Engineer: This site mixes exposed aromatic rings, acidic side chains and open stretches of backbone. How does an antibody satisfy all three? The target is a peptidase A2 domain-containing protein from Paenibacillaceae.

Target: MNLELINGLPFISVKVTFRDQEITLNNVLIDTGSAGTIFKAELLRSIGVYPEANDYTCAIRGIGGSEVVFFKTINTIEIEEIQLNHFEIEVGEMNYGFPINGILGFDFMQQAGIIIDTKNLEIHHNQ

Starting Fv: VH: EVQLVESGGGLVKPGGSLKLSCAASGFTLSDYFMSWVRQTPEKRLEWVAMIRRSPTIKYYPDSVKGRFTISRDNAKNTLYLQMSSLRSEDTAMYYCARNSGRRGLEYWGQGTLVTVSS VL: DIQMTQSPASQSASLGESVTITCLASQTILDFLAWYQQKPGKSPQLLIYAADNLLDGVPSRFSGSGSGTKFSFKISSLQAEDFVSYYCQQSFGFLITFGGGTKLEIK

The two are predicted to dock like this:
């Protein structure tokens, strides 16, 4: 599967399923420097993702400084053929002044066994 | 009913090791962020570890980083704190707590005492 | 690290009086501040989260206020059971810190 370079950075599309609804998010940055995976709150509202009383909420450090996020366990997260179930994500406003809808972090890559071929702009699944 | 029960405390010599356990009941431990907090003889509260729902993401203050490891066993619904290279300043009552970030530490165990003494 | 400076370290007061405890953060923590009560021989108990939200079952004589770097905790009309210890705690990021505590003693 192929990465898209936008301003020299690798982007991909990600499908997220929450309860009975799904959304495909484009413009998701692949970032091995991020411990967590975060998606744009505005987009996830369309599939019923909202803060709930027992959700963990904190500030994280990001591109534009500190940002308040809440945490959700989603049913599935998928990039093409690679899928994880019951995966924890961060949800934040992500208003950084350019079109970014999420960051796919090292937590996904480690759990899914991702291999990044930066020369060929490809990602692979370690079987 | 949510309950947290710590165990494994005791007397240990400096440089020694000890593994604490926190048995959770009334909720599924892996659905929550969990923390260890200690209270020194001077009654200061010090956070010492946190584990996310993703078990590979853990946080520690500098005072214990490299010496303490938080972990959990989902099948046993049990949280652990592995302590090594123990020092006299690690003497404290150790609590586990369910951590909700902005909502605070709503549920605490009763604690287990660790004494590090020659 | 975000340092929490809690004052006073101890306070004497009489039944029916009001007291205020203050916590100062070394940087802004928005409203990510919690207050705990600790009775002798017991673990801390959460009273207030997000600066001013009382947990269910906490008496209305307890209140919290503040945002940014300065926070206050007030007990109105002190009862006998209130003469115990109190702690503030910031939860702004993943690294948690507590104030030094305040022991409230009956005069």
């Amino acid at each position: 599967m192929n990465l898209e370079l936008i301003n020299g950075l690798p982007f991909i599309s990600v499908k997220v399923t929450f309860r009975d609804q799904e959304i495909t998010l484009n413009n998701v940055l692949i970032d091995t420097g991020s411990a967590g995976t975060i998606f744009k709150a505005e987009l996830l509202r369309s599939i019923g993702v909202y803060p709930e009383a027992n959700d963990y909420t904190c500030a994280i450090r990001g591109i534009g400084g500190s940002e308040v996020v809440f945490f959700k366990t989603i049913n599935t997260i998928e990039i093409e053929e690679i899928q994880l179930n019951h995966f924890e994500i961060e949800v934040g406003e992500m208003n950084y002044g350019f079109p970014i809808n999420g960051i796919l972090g090292f937590d996904f890559m480690q759990q899914a066994g991702i291999i990044i071929d930066t020369k060929n702009l490809e990602i692979h699944h370690n079987q | 009913e949510v309950q947290l029960v710590e165990s494994g405390g005791g007397l240990v010599k400096p440089g020694g090791s000890l593994k604490l356990s926190c048995a959770a009941s009334g909720f599924t431990l892996s659905d929550y962020f969990m923390s260890w907090v200690r209270q020194t003889p001077e009654k200061r509260l010090e956070w010492v570890a946190m584990i996310r729902r993703s078990p590979t993401i853990k946080y520690y203050p500098d005072s214990v980083k490299g010496r303490f490891t938080i972990s959990r066993d989902n099948a046993k619904n049990t949280l652990y704190l592995q302590m090594s290279s123990l020092r006299s300043e690690d003497t404290a009552m150790y609590y586990c707590a369910r951590n909700s970030g902005r909502r605070g530490l709503e549920y605490w165990g009763q604690g287990t005492l660790v004494t590090v003494s020659s | 690290d975000i340092q929490m400076t809690q004052s006073p370290a101890s306070q004497s007061a009489s039944l029916g009086e009001s007291v205020t405890i203050t916590c100062l953060a070394s940087q802004t923590i928005l409203d990510f501040l919690a207050w705990y009560q600790q009775k002798p021989g017991k673990s801390p108990q959460l009273l207030i989260y997000a600066a001013d939200n009382l947990l269910d079952g906490v008496p209305s004589r307890f209140s919290g206020s503040g945002s940014g770097t300065k926070f206050s905790f007030k007990i109105s009309s002190l009862q006998a059971e209130d003469f115990v210890s109190y702690y503030c705690q910031q939860s702004f990021g993943f690294l948690i810190t507590f104030g030094g505590g305040t022991k409230l003693e009956i005069k």

Analyst: Every complex here is modeled, so the structures and binding outcomes are predictions, not measurements. Numbering is sequential along each chain. Binder residues are marked heavy or light, and all others are the target's.

Engineer: Take heavy F33L, R52M, G101S and R103Y together.

Analyst: Heavy F33 packs against Y56, F71 and E88, while heavy R52 lies on F71 and forms salt bridges with E88 and E90. The other two barely reach the target. This candidate is predicted to bind much more weakly, with no reliable pose. Losing both a ring and a charge is a plausible cause.

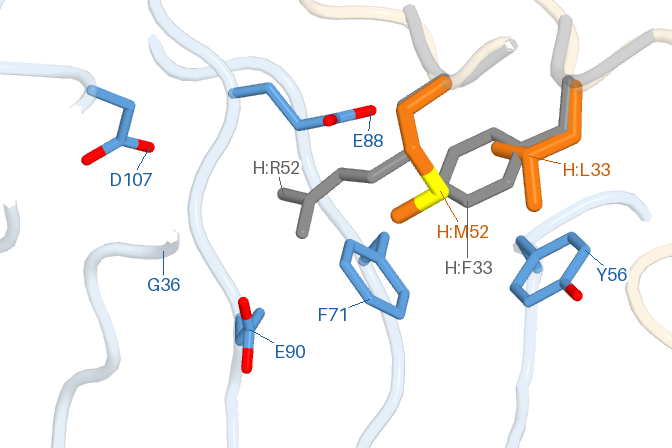
Heavy R52M and F33L overlaid on the earlier pose near Y56, F71, E88 and E90, with old side chains gray, new ones orange and target residues blue. Only one of the repeated predictions is pictured each time, with dashes for its possible hydrogen bonds; the text goes by what most predictions agree on, which may be fewer bonds.

Engineer: What about heavy R52K, N99Y and G101S with light F32N?

Analyst: Besides heavy positions 52 and 101, these alter heavy N99, which rests on Y56, and light F32, which covers T57, C58 and V68. Predicted binding is far weaker, and the pose is again uncertain. Lysine keeps the charge, but four mutations leave the cause open.

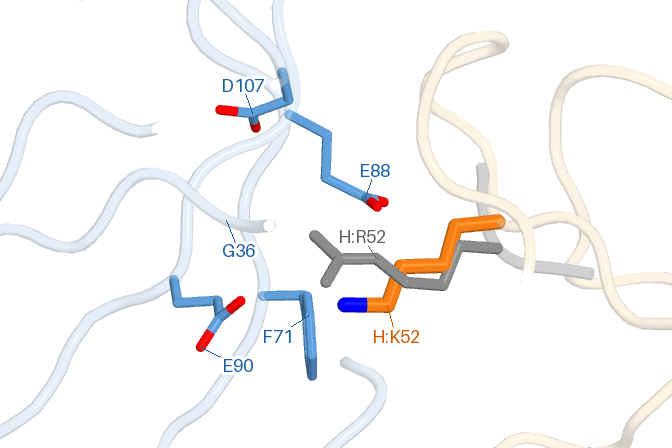
Heavy R52K near F71, E88 and E90.

Engineer: And heavy F33H with light F94Y?

Analyst: Both phenylalanines touch Y56 and F71, and light F94 also reaches C58 and I60. The pair is predicted to bind more weakly. Histidine keeps its packing and hydrogen-bonds to E88, but tyrosine retains only C58, so lost packing may outweigh the new bond.

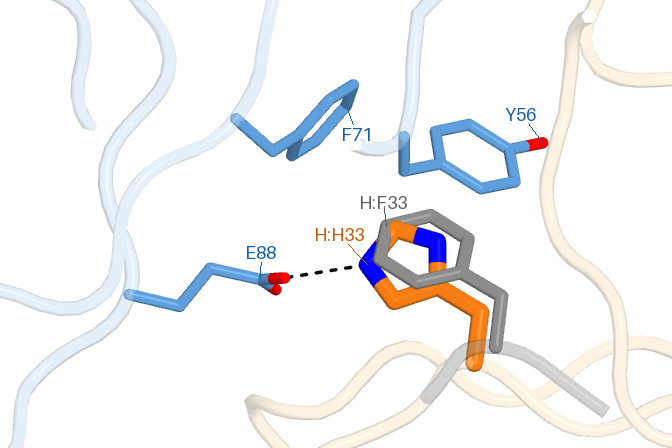
Heavy F33H beside Y56, F71 and E88.

Engineer: Suppose we combine heavy F33L and G101L with light L30A and F92K?

Analyst: Alongside the heavy-chain ring and glycine, light L30 grazes V68, and light F92 packs on A59 and S66 and bonds backbone to backbone with A59. Weaker binding is predicted. Both new leucines touch Y56, but heavy position 33 gives up F71 and E88, and the A59 bond disappears. Either loss could matter.

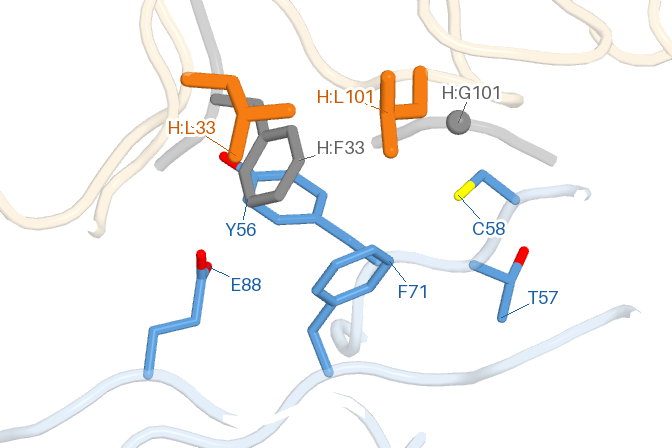
Heavy F33L and G101L around Y56, T57 and F71.

Engineer: How does heavy R53Y do alone?

Analyst: This CDR-H2 arginine forms a salt bridge with E88 and a hydrogen bond to the F71 backbone. The candidate is predicted to bind much more tightly and becomes the running best. Tyrosine packs against F71, K72 and E88 and bonds to the Y56 backbone, while heavy S100 gains a backbone bond with T57. These gains apparently outweigh the lost salt bridges, including heavy R52's with E90.

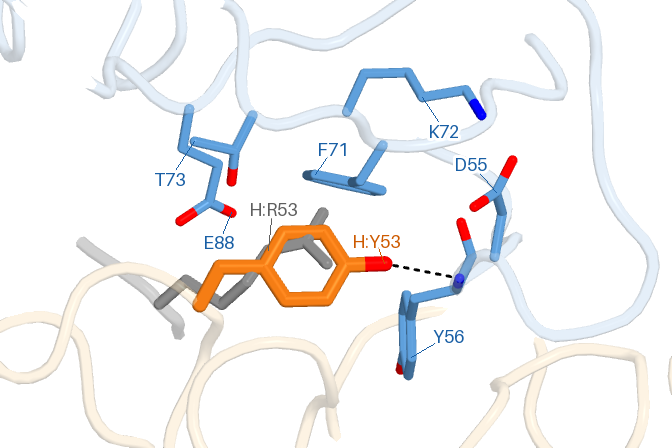
Heavy R53Y among Y56, F71, K72 and E88.

Engineer: From there, light F94P?

Analyst: That CDR-L3 ring now covers Y56, C58 and F71. With proline, the design is predicted to bind more weakly. It only grazes Y56, and light G93 loses its backbone bond to that residue, so the loop seems to hold less of the surface.

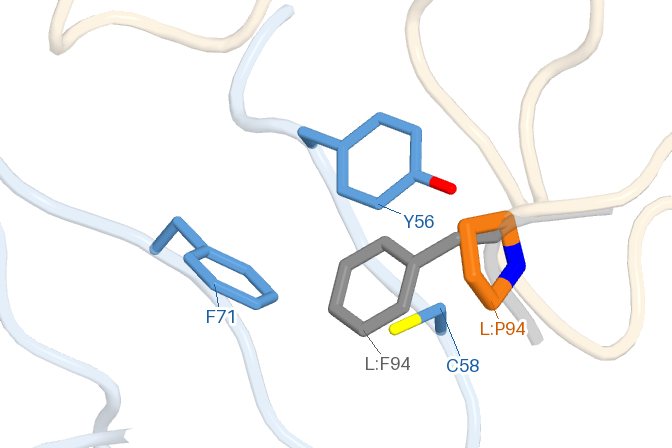
Light F94P near Y56, C58 and F71.

Engineer: What if light F94P comes with heavy G101N?

Analyst: The CDR-H3 glycine only brushes Y56 and T57. This too is predicted to bind more weakly than the running best. Asparagine bonds to the A53 backbone and proline meets I60, but heavy S100 and R102 lose their backbone bonds with T57, a likely cost.

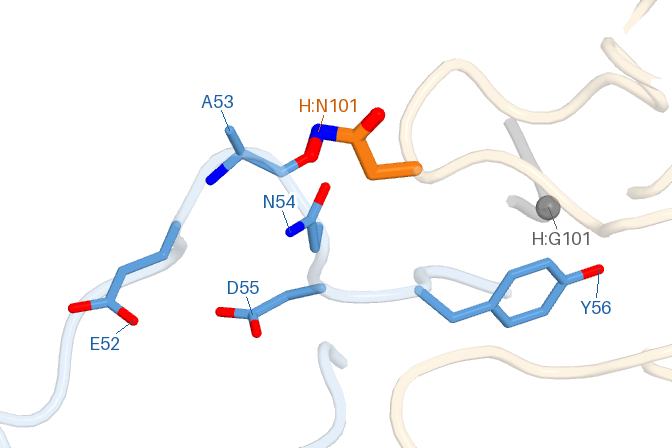
Heavy G101N near A53, D55 and Y56, with the old binder overlaid on the new pose.

Engineer: Consider heavy Y53R and T56N with light L30D and G93D.

Analyst: Heavy Y53 and light G93 both bond to Y56, light L30 skims V68, and heavy T56 has no steady partner. The prediction is weaker binding. Arginine regains E88, but both Y56 bonds go and neither aspartate finds a salt bridge, which may explain the drop.

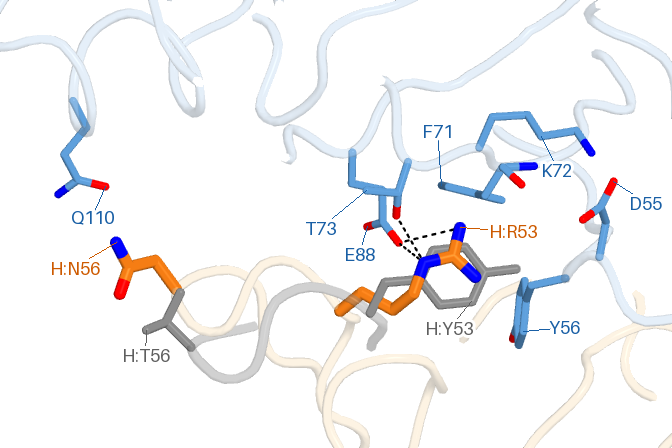
Heavy Y53R and T56N near Y56, F71, E88 and Q110.

Engineer: And heavy F33W with light F94P?

Analyst: These replace the two rings sharing Y56 and F71. The candidate is predicted to bind much more weakly. Tryptophan adds a hydrogen bond to E88, but proline hardly touches Y56, and heavy M50's packing and heavy Y53's bond there disappear. Perhaps the larger ring fits poorly alongside heavy Y53.

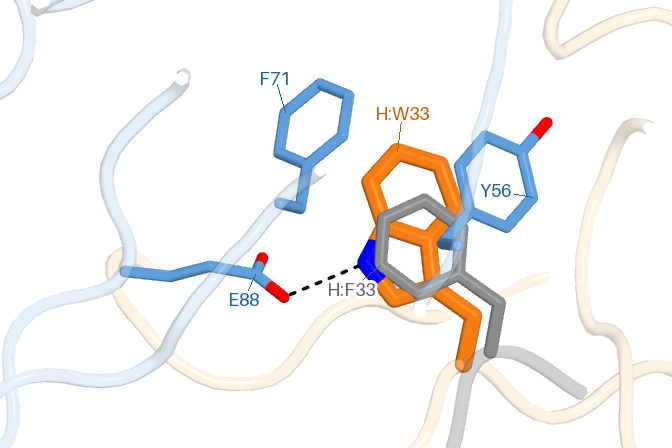
Heavy F33W against Y56, F71 and E88.

Engineer: How about heavy Y53R, G101N and R103I with light G93D?

Analyst: Heavy Y53 and light G93 hold Y56, heavy G101 brushes it, and heavy R103 rests on A53. Together the mutations are predicted to bind more tightly, giving a new running best. Heavy R53 pairs with E88, heavy N101 bonds to A53 and T57, heavy I103 packs on Y56 and C58, and light D93 pairs with R61. Three of these mutations appeared in weaker candidates, so the combination probably matters, and none earns sole credit.

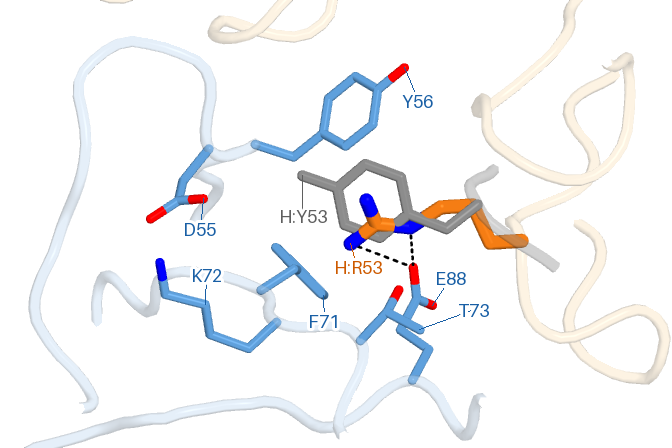
Heavy Y53R near Y56, F71 and E88.

Engineer: On that design, what does heavy R52E do?

Analyst: The arginine lies on F71 and bridges E88 and E90. Reversing its charge makes predicted binding far weaker, and no dependable pose emerges. Repulsion from the two glutamates is the likely reason.

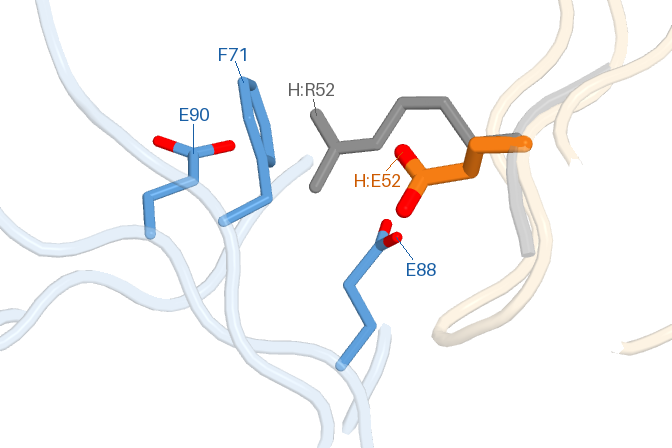
Heavy R52E overlaid on the earlier pose by F71, E88 and E90.

Engineer: And heavy R52D with light F92I?

Analyst: Heavy R52 holds those glutamates, and light F92 holds A59. This pair is predicted to bind much more weakly. Isoleucine preserves the A59 contacts, but aspartate sits close to E88 and the pose shifts, again suggesting repulsion.

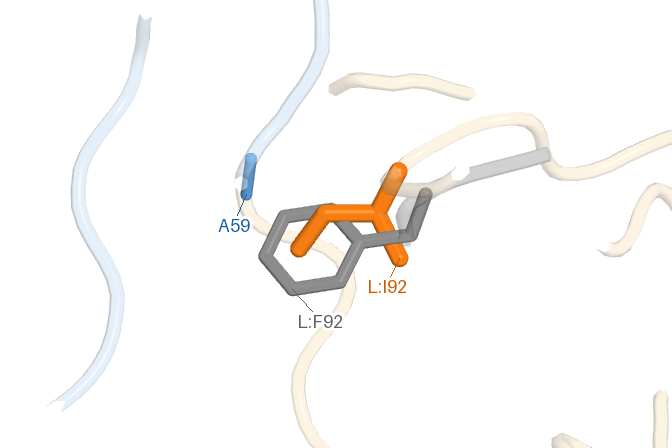
Light F92I beside A59.

Engineer: Take heavy P55A and S100N with light S91K and F92I.

Analyst: The first three lightly touch Q111, Y56 and C58, respectively, while light F92 sits on A59. Much weaker binding is predicted. The mutated residues' own contacts explain little, but heavy N101 and R102 lose bonds to T57 and heavy I103 leaves C58, so CDR-H3 may be displaced.

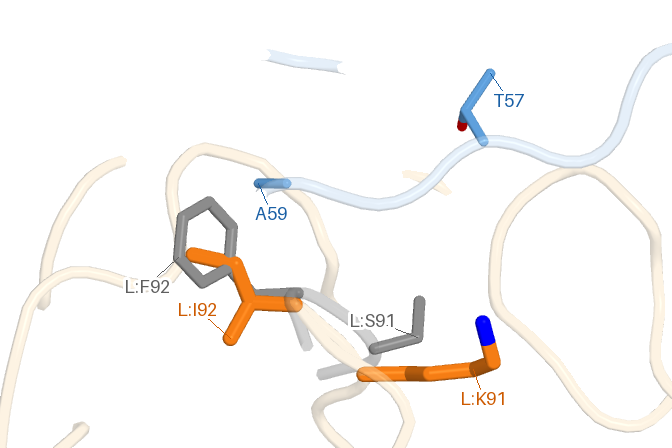
Light F92I and S91K near T57 and A59.

Engineer: What of heavy F33L and I57F with light F32Y and D93S?

Analyst: Heavy F33 covers Y56, F71 and E88, and heavy I57 meets A35 and D107. Light F32 packs on C58 and V68, and light D93 pairs with R61. The candidate is predicted to bind far more weakly, without a trustworthy pose. With so many contacts disturbed, no single cause stands out.

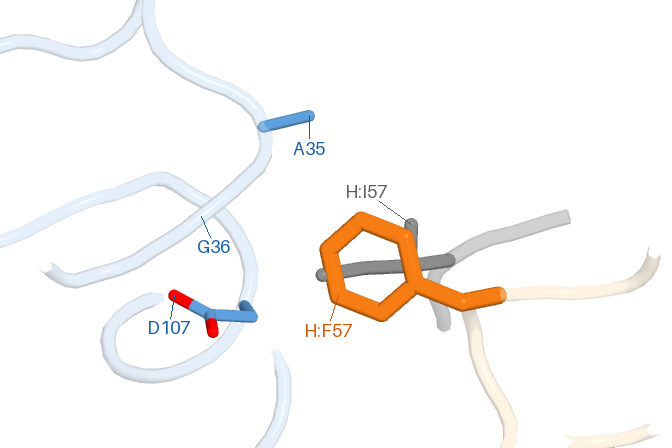
Heavy I57F near A35, G36 and D107.

Engineer: And heavy F33W with light F94P on this running best?

Analyst: Heavy F33 has those same partners, and light F94 touches C58 and F71. This time the pair is predicted to bind more tightly and becomes the running best. Tryptophan keeps the old contacts, reaches C58 and hydrogen-bonds to E88. Proline stays on C58, though light D93 loses R61. The changed surroundings, including arginine at heavy position 53, may now accommodate the larger ring.

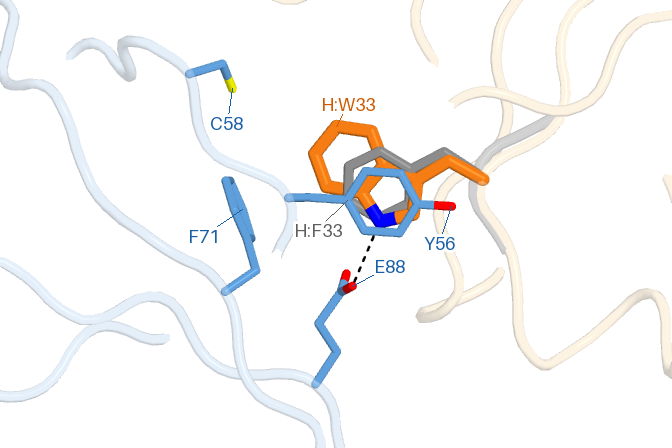
Heavy F33W among Y56, C58, F71 and E88.

Engineer: Next, heavy R52K and T56K?

Analyst: Heavy R52 bridges both glutamates, and heavy T56 now packs on Q110. The lysines are predicted to bind much more weakly. Heavy K52 pairs only with E90, and heavy K56 scarcely reaches Q110. Arginine's broad guanidinium group probably spans two acids better, though the second mutation may contribute.

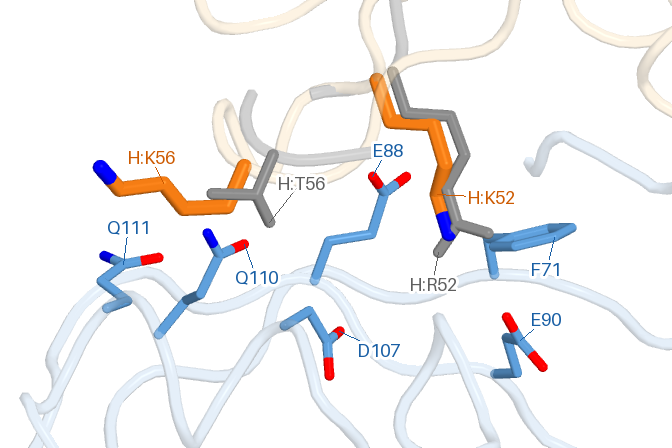
Heavy R52K and T56K near F71, E88, E90 and Q110.

Engineer: What about heavy S54N and N99F?

Analyst: Heavy S54 hydrogen-bonds to Q111, and heavy N99 bonds through its backbone to Y56. Predicted binding is far weaker. Both bonds survive, asparagine adds one to D107, and phenylalanine packs on Y56, so the contacts do not explain the result.

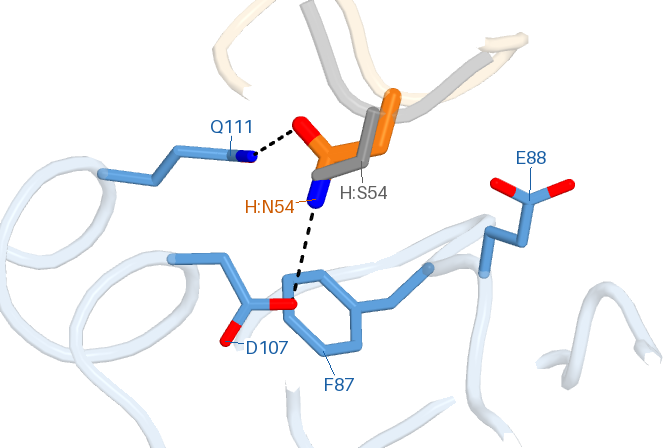
Heavy S54N near E88, D107 and Q111.

Engineer: Which design is best overall?

Analyst: The one carrying heavy F33W, G101N and R103I with light G93D and F94P, with heavy position 53 back at arginine. It is predicted to bind much more tightly than the start, and its modeled interface is confident.

Final Fv: VH: EVQLVESGGGLVKPGGSLKLSCAASGFTLSDYWMSWVRQTPEKRLEWVAMIRRSPTIKYYPDSVKGRFTISRDNAKNTLYLQMSSLRSEDTAMYYCARNSNRIGLEYWGQGTLVTVSS VL: DIQMTQSPASQSASLGESVTITCLASQTILDFLAWYQQKPGKSPQLLIYAADNLLDGVPSRFSGSGSGTKFSFKISSLQAEDFVSYYCQQSFDPLITFGGGTKLEIK

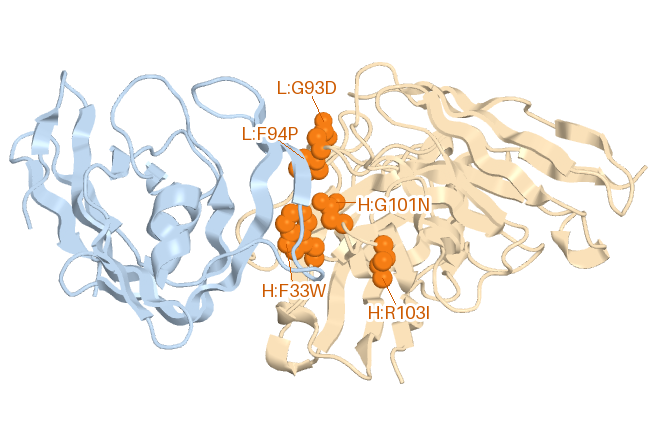
The whole final complex, with the target pale blue, the binder pale orange and side chains that differ from the start as orange spheres.

Engineer: So what does this target want?

Analyst: The predictions favor arginine at heavy position 52, lying on F71 and bridging E88 and E90, and a large aromatic at heavy position 33 covering Y56 and F71. Heavy position 53 suits tyrosine or arginine, depending on its surroundings. Around that core, the best design keeps heavy S54 at Q111, heavy I57 on A35 and D107, light F32 and F92 along the strand from T57 to A59, and heavy N99's backbone bond to Y56.

The predictions argue against replacing heavy R52, especially with an acid, and every candidate with a smaller side chain at heavy position 33 fares worse, though always alongside other mutations. Heavy W33 and light P94 are favored only together and only on the design carrying heavy R53, N101 and I103 and light D93, so avoid assuming they transfer to another background.